# Substitutions in a minibinder against a DUF1579 protein

The target was a DUF1579 domain-containing protein from *Mesorhizobium*.

Target sequence: MPTQSTTSRSEDAPVENAPAENALGDGRADFDFFFGRWNVSHRRLQERLQGDTNWDVFGGTCEVRPILGGLGNVDDNVIELPGGAYRAATLRTFDPATRQWSIWWIDGRSPSTIDIPMRGAFEAGVGAFLCEDVFDGRAIQVRFLWSRITETSARWEQAFSADGGKTWETNWIMDFAREV

Starting binder: MAPPSKRVRRAFREAARTGASFRDETRAIAASFSREELEEMLEALRNVGQFEDYHLFRDDLIEHVRSLLAE

Here is the predicted structure of the unmutated complex.
């Protein structure tokens, strides 16, 4: 049974010469908020890069577990489309040398298809991750954005830019609510 | 008429919304293409990003389109 050494740390902490620590400060704990089980509300734009305003709305769940001794995590999703649910997973790894995360999405409808990761990091409580890609013959940038993070909630967004990052069209939003 | 790649993308999205087999739907759409449209689709498939809806079955679709062109 652990002692209460982690609770109520007072200003009277005994060691003062230790370097001030930041979360230690390299970013590997950035996704620790996400461990556990979540209900997910999805909104996904029907047509991308067309100025569309029609969104599909559907539910889902997500379960997140640490891997790699703290240098990564994996999630497992149920995505509840109106016509039938499917599974998807995300692998996230942290590279201490670059202080960057890499993120791969795996669609269970084609699980052998694993491509180029998104790369990025958190800054001031917001995670931004980018890759370059092609959509309908056009060069695009893809952005994942993690924001609005609390102990019980978080938001993820996907957006495309076809103009070098000058303007962005959000095309998928996940709102996470921690399962009680 | 929309380009073949856009028509396939729309068919994939519709199958996903209805629960139909999106592989079967995209292959069926491709089977209705003219020879010129099949050639155009092959060109488009060379450069499909991982965020295209039909990316998941890119290789299957390439093989199917080549089969149709060989007929």
């Amino acid at each position: 049974m652990p002692t209460q050494s982690t609770t109520s740390r007072s200003e009277d902490a005994p060691v003062e010469n230790a370097p001030a620590e930041n979360a230690l400060g390299d970013g590997r704990a950035d996704f620790d908020f996400f461990f556990g089980r979540w209900n997910v509300s999805h909104r996904r734009l029907q047509e991308r890069l067309q100025g569309d305003t029609n969104w599909d709305v559907f539910g889902g769940t997500c379960e997140v577990r640490p891997i790699l001794g703290g240098l990564g995590n994996v999630d497992d999703n149920v995505i509840e489309l109106p016509g039938g649910a499917y599974r998807a997973a995300t692998l996230r790894t942290f590279d201490p040398a670059t202080r960057q995360w890499s993120i791969w999405w795996i669609d269970g409808r084609s699980p052998s298809t694993i491509d180029i990761p998104m790369r990025g990091a958190f800054e001031a409580g917001v995670g931004a991750f980018l890759c370059e890609d092609v959509f309908d013959g056009r060069a695009i940038q893809v952005r994942f954005l993690w924001s609005r993070i609390t102990e019980t909630s978080a938001r993820w967004e996907q957006a495309f830019s076809a103009d070098g990052g000058k303007t962005w069209e959000t095309n998928w939003i996940m709102d996470f609510a921690r399962e009680v | 008429m929309a380009p073949p790649s856009k028509r396939v993308r729309r068919a994939f999205r519709e199958a996903a919304r209805t629960g139909a087999s999106f592989r079967d739907e995209t292959r069926a759409i491709a089977a209705s293409f003219s020879r010129e449209e099949l050639e155009e689709m092959l060109e488009a498939l060379r450069n499909v990003g991982q965020f295209e809806d039909y990316h998941l079955f890119r290789d299957d679709l390439i093989e199917h389109v080549r089969s149709l062109l060989a007929e």

All structures and outcomes described here were computed with a structural model and remain untested by experiment.

## Phe51→Trp

The binder mutant Phe51→Trp came out far behind the starting template in the prediction. Phe51, in a binder loop, had nestled among the target's Met118, Cys131, Asp133, Val142, Phe144, Gln158 and Phe160, while its backbone hydrogen-bonded to target Arg48 and Asp133. The mutant could not be placed reliably, suggesting that this largely nonpolar pocket had no room for an indole.

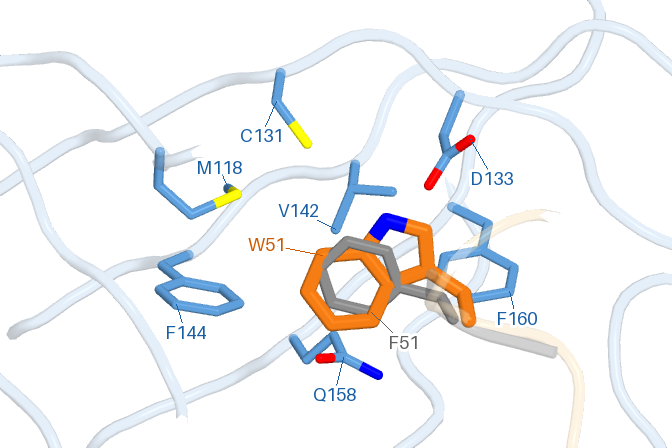
Phe51→Trp, with the old side chain gray, the new one orange and target residues, including Met118, Val142 and Phe160, blue. These views use one predicted model apiece and draw its polar contacts as dashes; the text goes by what most predictions agree on, which may be fewer bonds.

## Phe51→His and Leu56→Met

Together, Phe51→His and Leu56→Met were predicted to be neutral, and the template was kept. His51 touched less of the pocket but added a hydrogen bond to target Asp133, which may have compensated. In helix 4, Met56 lay against target Asp107 and Arg109, whereas leucine had met Asp107 and Ser110.

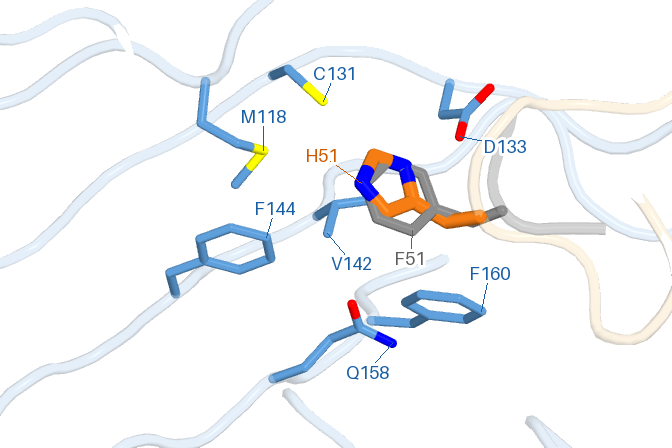
Phe51→His among target residues including Asp133, Val142 and Phe160.

## Phe51→Tyr

The calculation disfavored Phe51→Tyr. Tyrosine preserved the backbone hydrogen bonds but lost touch with target Met118 and Gln158. Its hydroxyl found no partner, and the cost of burying it may have contributed.

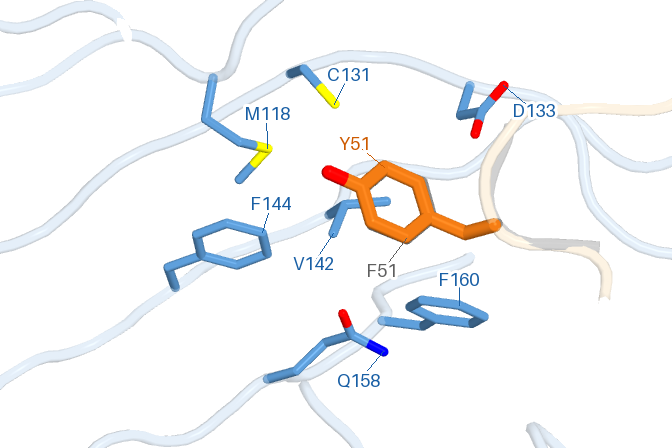
Phe51→Tyr with target residues including Met118, Phe144 and Gln158.

## Arg17→Val, Gly19→Leu and Phe57→Gln

The mutant bearing Arg17→Val, Gly19→Leu and Phe57→Gln was predicted to bind far worse, and gave no dependable complex. Valine could not reproduce the salt bridge from Arg17, in helix 1, to target Asp56. Gly19 and Phe57 had only grazed target Gly83 and Arg109, respectively. The effects of the three substitutions could not be separated.

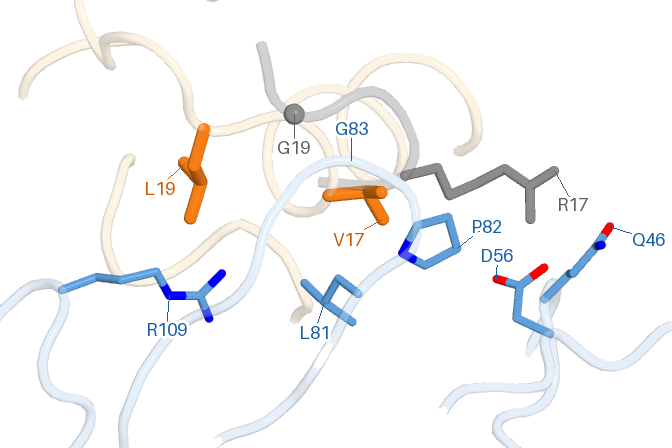
Arg17→Val and Gly19→Leu near target Asp56, Gly83 and Arg109.

## Arg9→Ile

Arg9→Ile, in helix 1, was predicted to be deleterious. Arginine had rested on target Phe135 and paired with Asp136. Isoleucine made no lasting contact, probably because it lacked both reach and charge.

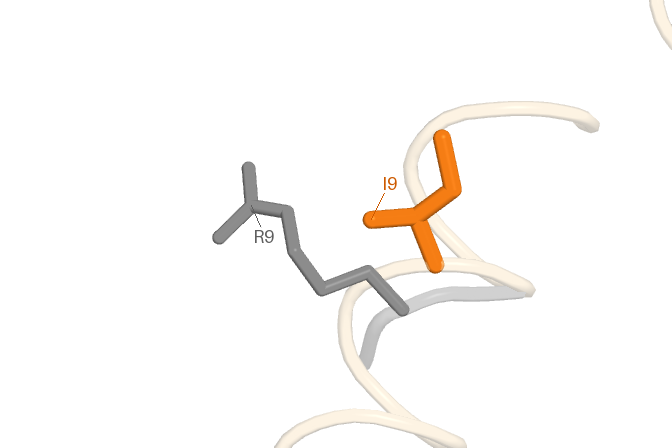
Arg9→Ile, with the old binder superimposed on the new pose.

## Phe51→Leu and His55→Phe

Combining Phe51→Leu with His55→Phe left the mutant behind in the prediction. The smaller Leu51 packed only against target Val142 and lost its backbone bond to Arg48. In helix 4, Phe55 had no polar group to replace histidine's hydrogen bond to target Asp115.

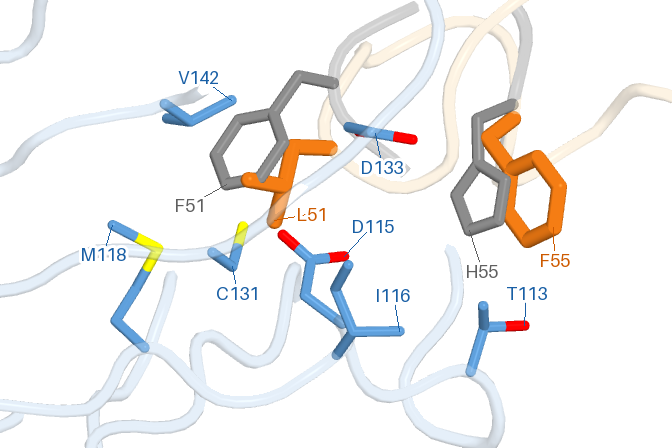
Phe51→Leu and His55→Phe with target residues including Asp115, Asp133 and Val142.

## Ser5→Arg, Arg13→Tyr and Gly49→Ile

Ser5→Arg, Arg13→Tyr and Gly49→Ile were, as a set, strongly disfavored by the calculation. In the template, Ser5 and Arg13 of helix 1 had hydrogen-bonded to target Asp136 and Gln46, and the loop backbone at Gly49 to target Val134. A branched residue may have strained that loop, but without a reliable pose the cause remained uncertain.

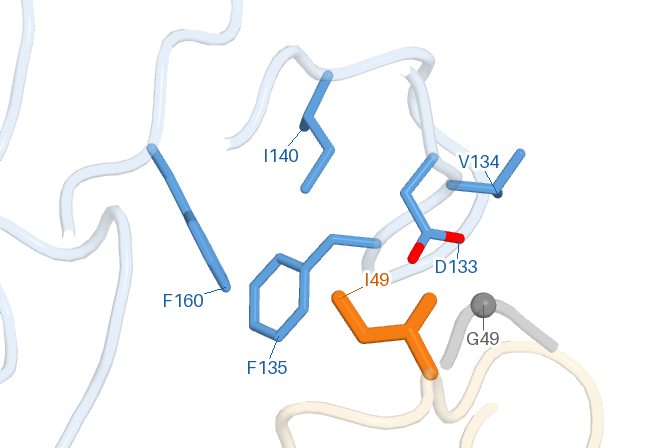
Gly49→Ile beside target Asp133, Val134 and Phe135.

## Phe51→Tyr, Glu52→Leu and Leu56→Trp

Much worse binding was predicted for Phe51→Tyr with Glu52→Leu and Leu56→Trp, and no convincing arrangement emerged. Binder Glu52 had touched target Phe135 and bonded to the Asp136 backbone, a bond that a leucine side chain cannot make. Trp56 added bulk near target Asp107 and Ser110. Either may have compounded the penalty seen with tyrosine alone.

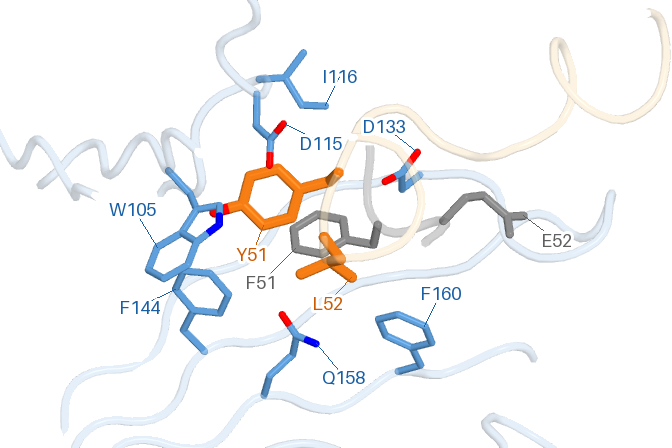
Phe51→Tyr and Glu52→Leu with target residues including Asp133, Phe144 and Phe160.

## Arg10→Asn, Ala16→Glu and Arg17→Met

The helix 1 mutant Arg10→Asn, Ala16→Glu and Arg17→Met came out far ahead in the prediction and became the template. Whereas Ala16 had merely brushed target Leu81, Glu16 formed salt bridges with target Arg44 and Arg109. Met17 gave up the ion pair with target Asp56 but packed against Asp56, Leu81 and Pro82, and its backbone bonded to Gly83. Binder position 10 stayed at the margin, near target Glu47. Charge pairing beside nonpolar packing plausibly explained the gain, although no substitution was isolated here.

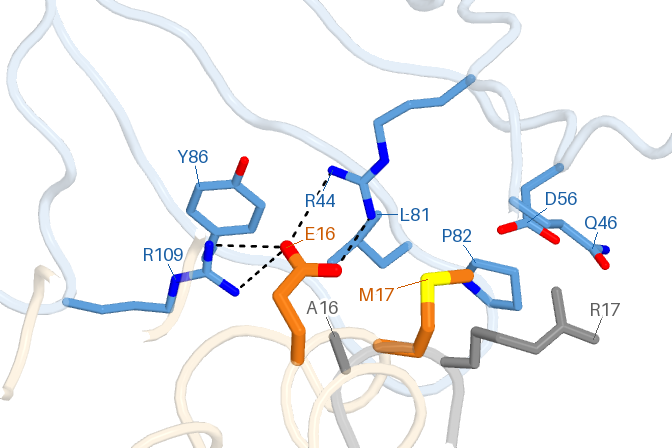
Ala16→Glu and Arg17→Met with target residues including Arg44, Leu81, Pro82 and Arg109.

## Glu25→Ala

Glu25→Ala was predicted to be beneficial and was carried forward. Neither residue at this helix 2 position made sustained contact with the target. Elsewhere, binder Arg9 traded a salt bridge with target Glu47 for one with Asp136, while binder Glu16 lost some contact with target Arg109. These shifts did not clearly explain the result.

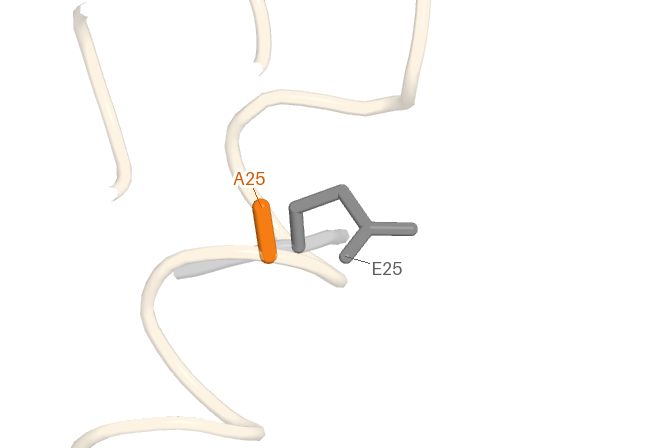
Glu25→Ala, with the old binder overlaid on the new pose.

## Glu16→Val

With Glu16→Val, the mutant was predicted to bind worse. Valine still touched target Leu81 but forfeited the salt bridges to Arg44 and Arg109 and the backbone bond to Gly83. This single substitution supported a role for the carboxylate.

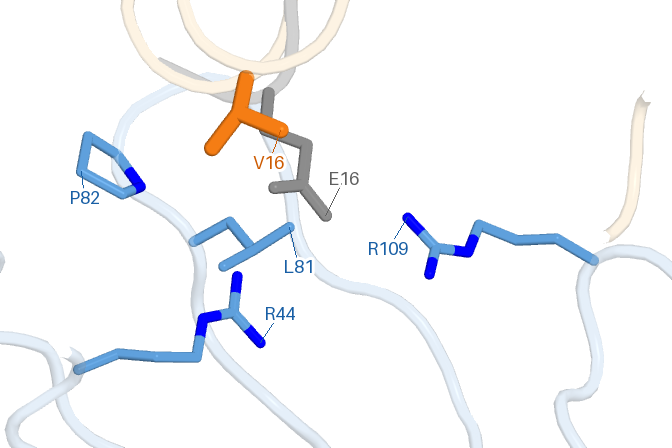
Glu16→Val near target Arg44, Leu81, Pro82 and Arg109.

## Asn10→Arg and Phe22→Leu

The calculation favored Asn10→Arg with Phe22→Leu, and both entered the template. The restored Arg10 now formed a salt bridge with target Glu47, while Leu22, in helix 2, leaned on target Arg109 as phenylalanine had. The ion pair was the more evident change, but either substitution could have contributed.

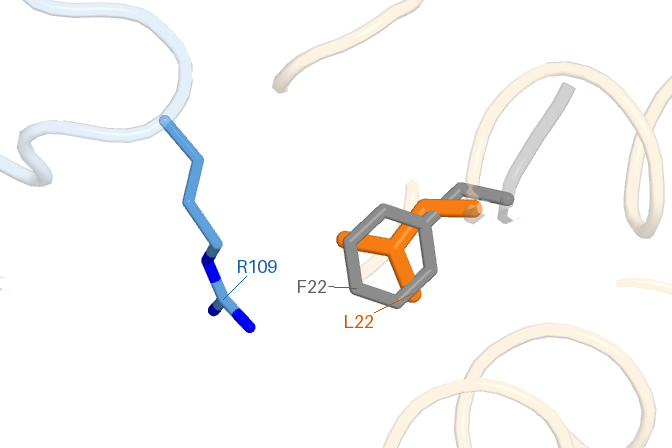
Phe22→Leu beside target Arg109.

## Met17→Gln and Phe51→Leu

Met17→Gln and Phe51→Leu were jointly predicted to be deleterious. Gln17 retained contact with target Pro82 and Gly83 and hydrogen-bonded to Asp56. Leu51 kept its backbone bonds but no longer reached target Met118, Cys131, Phe144 or Gln158, making an underfilled pocket the likelier cause.

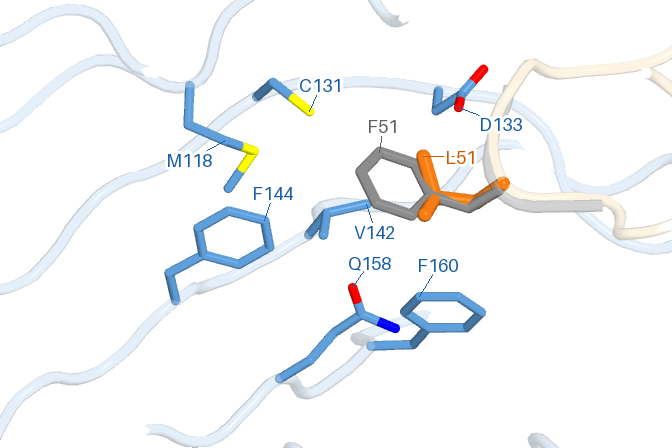
Phe51→Leu among target residues including Met118, Cys131 and Phe144.

## Lys6→Tyr, Phe12→Gln and Phe51→Gln

The mutant carrying Lys6→Tyr, Phe12→Gln and Phe51→Gln fell far behind in the prediction, with no trustworthy placement. In helix 1, Lys6 had hydrogen-bonded to the target's Gln50, and Phe12 had skimmed target Arg109. A flexible amide probably suited the Phe51 pocket poorly, though the other substitutions may also have mattered.

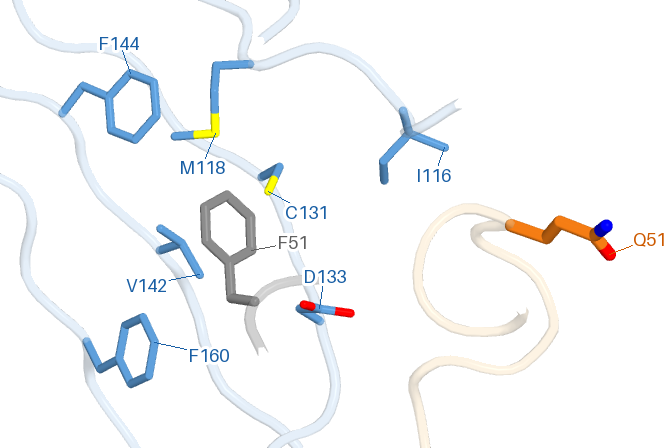
Phe51→Gln overlaid on the template's pose, near target Met118, Val142 and Phe160.

## Glu16→Ala, Met17→Arg and Gln50→Arg

Worse binding was predicted for the combination of Glu16→Ala, Met17→Arg and Gln50→Arg. The two reversions removed the salt bridges to target Arg44 and Arg109 and the packing against Asp56 and Pro82. In the binder loop, Arg50 preserved glutamine's contacts with target Asp115, Ile116 and Asp133 and also reached Cys131, apparently without offsetting those losses.

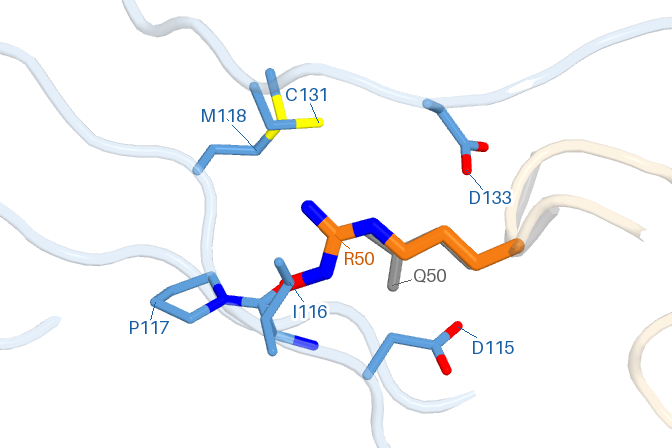
Binder Gln50→Arg with target residues including Asp115, Ile116 and Cys131.

## Arg10→Asp, Met17→Gln and Ser21→Asp

Arg10→Asp, Met17→Gln and Ser21→Asp together came out level in the prediction and were not adopted. Asp10 placed a like charge near target Glu47, but binder Lys6 took over the salt bridge, perhaps cushioning the change. Gln17 held on to target Pro82 and Gly83, and binder loop position 21 remained without a stable partner.

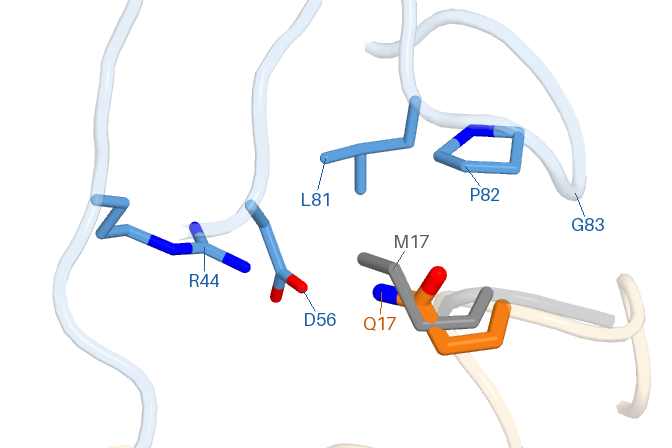
Met17→Gln near target Asp56, Pro82 and Gly83.

## Ala25→Glu and His55→Tyr

The calculation was essentially indifferent to Ala25→Glu with His55→Tyr, so the template stood. Tyr55 exchanged the hydrogen bond to target Asp115 for packing against Thr113, while Glu25 again made no persistent contact. Since alanine had earlier been favored at position 25, opposing effects may have cancelled.

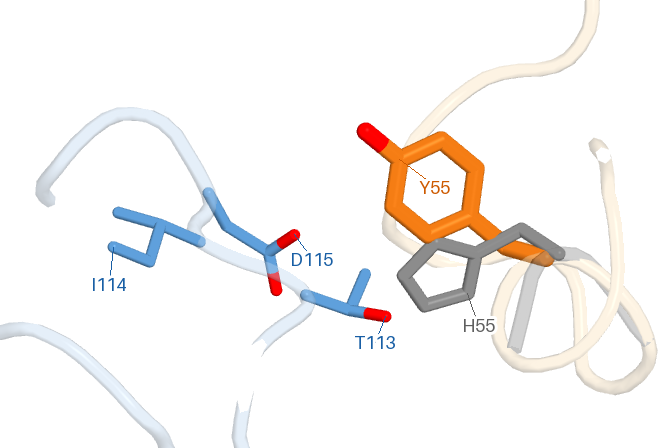
His55→Tyr beside target Thr113, Ile114 and Asp115.

## The final design and the target's preferences

The best design was the template established by Asn10→Arg and Phe22→Leu. It differed from the start by Ala16→Glu, Arg17→Met, Phe22→Leu and Glu25→Ala, and came out far ahead of it, with a confidently modelled interface.

Final binder: MAPPSKRVRRAFREAEMTGASLRDATRAIAASFSREELEEMLEALRNVGQFEDYHLFRDDLIEHVRSLLAE

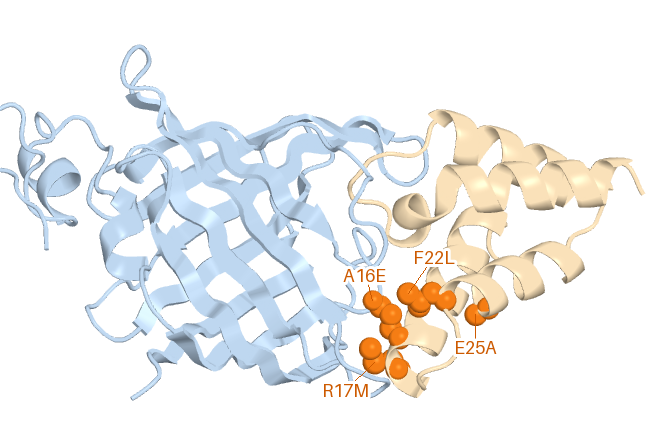
The final complex, with the target pale blue, the binder pale orange and side chains that differ from the start as orange spheres.

The predictions favored phenylalanine at binder position 51, filling the pocket formed by the target's strands while its backbone bonded to Arg48 and Asp133. Around it, binder Gln50, Asp53, His55 and Leu56 engaged target Ile116, Arg48, Asp115 and Ser110, respectively.

Along helix 1, they favored Arg9 for target Phe135 and Asp136, and Glu16 for target Arg44 and Arg109. A long, uncharged side chain at position 17 and a basic residue near target Glu47 also appeared suitable, though only tested in combinations. In helix 2, leucine sufficed at position 22, and Ala25 was preferred for unclear reasons.

The calculations argued against tryptophan or tyrosine at binder position 51, and against short, branched nonpolar residues at 9 and 16. Mutants containing Leu51, Gln51 or bulky replacements for Gly19 or Gly49 were also disfavored, although each carried other substitutions.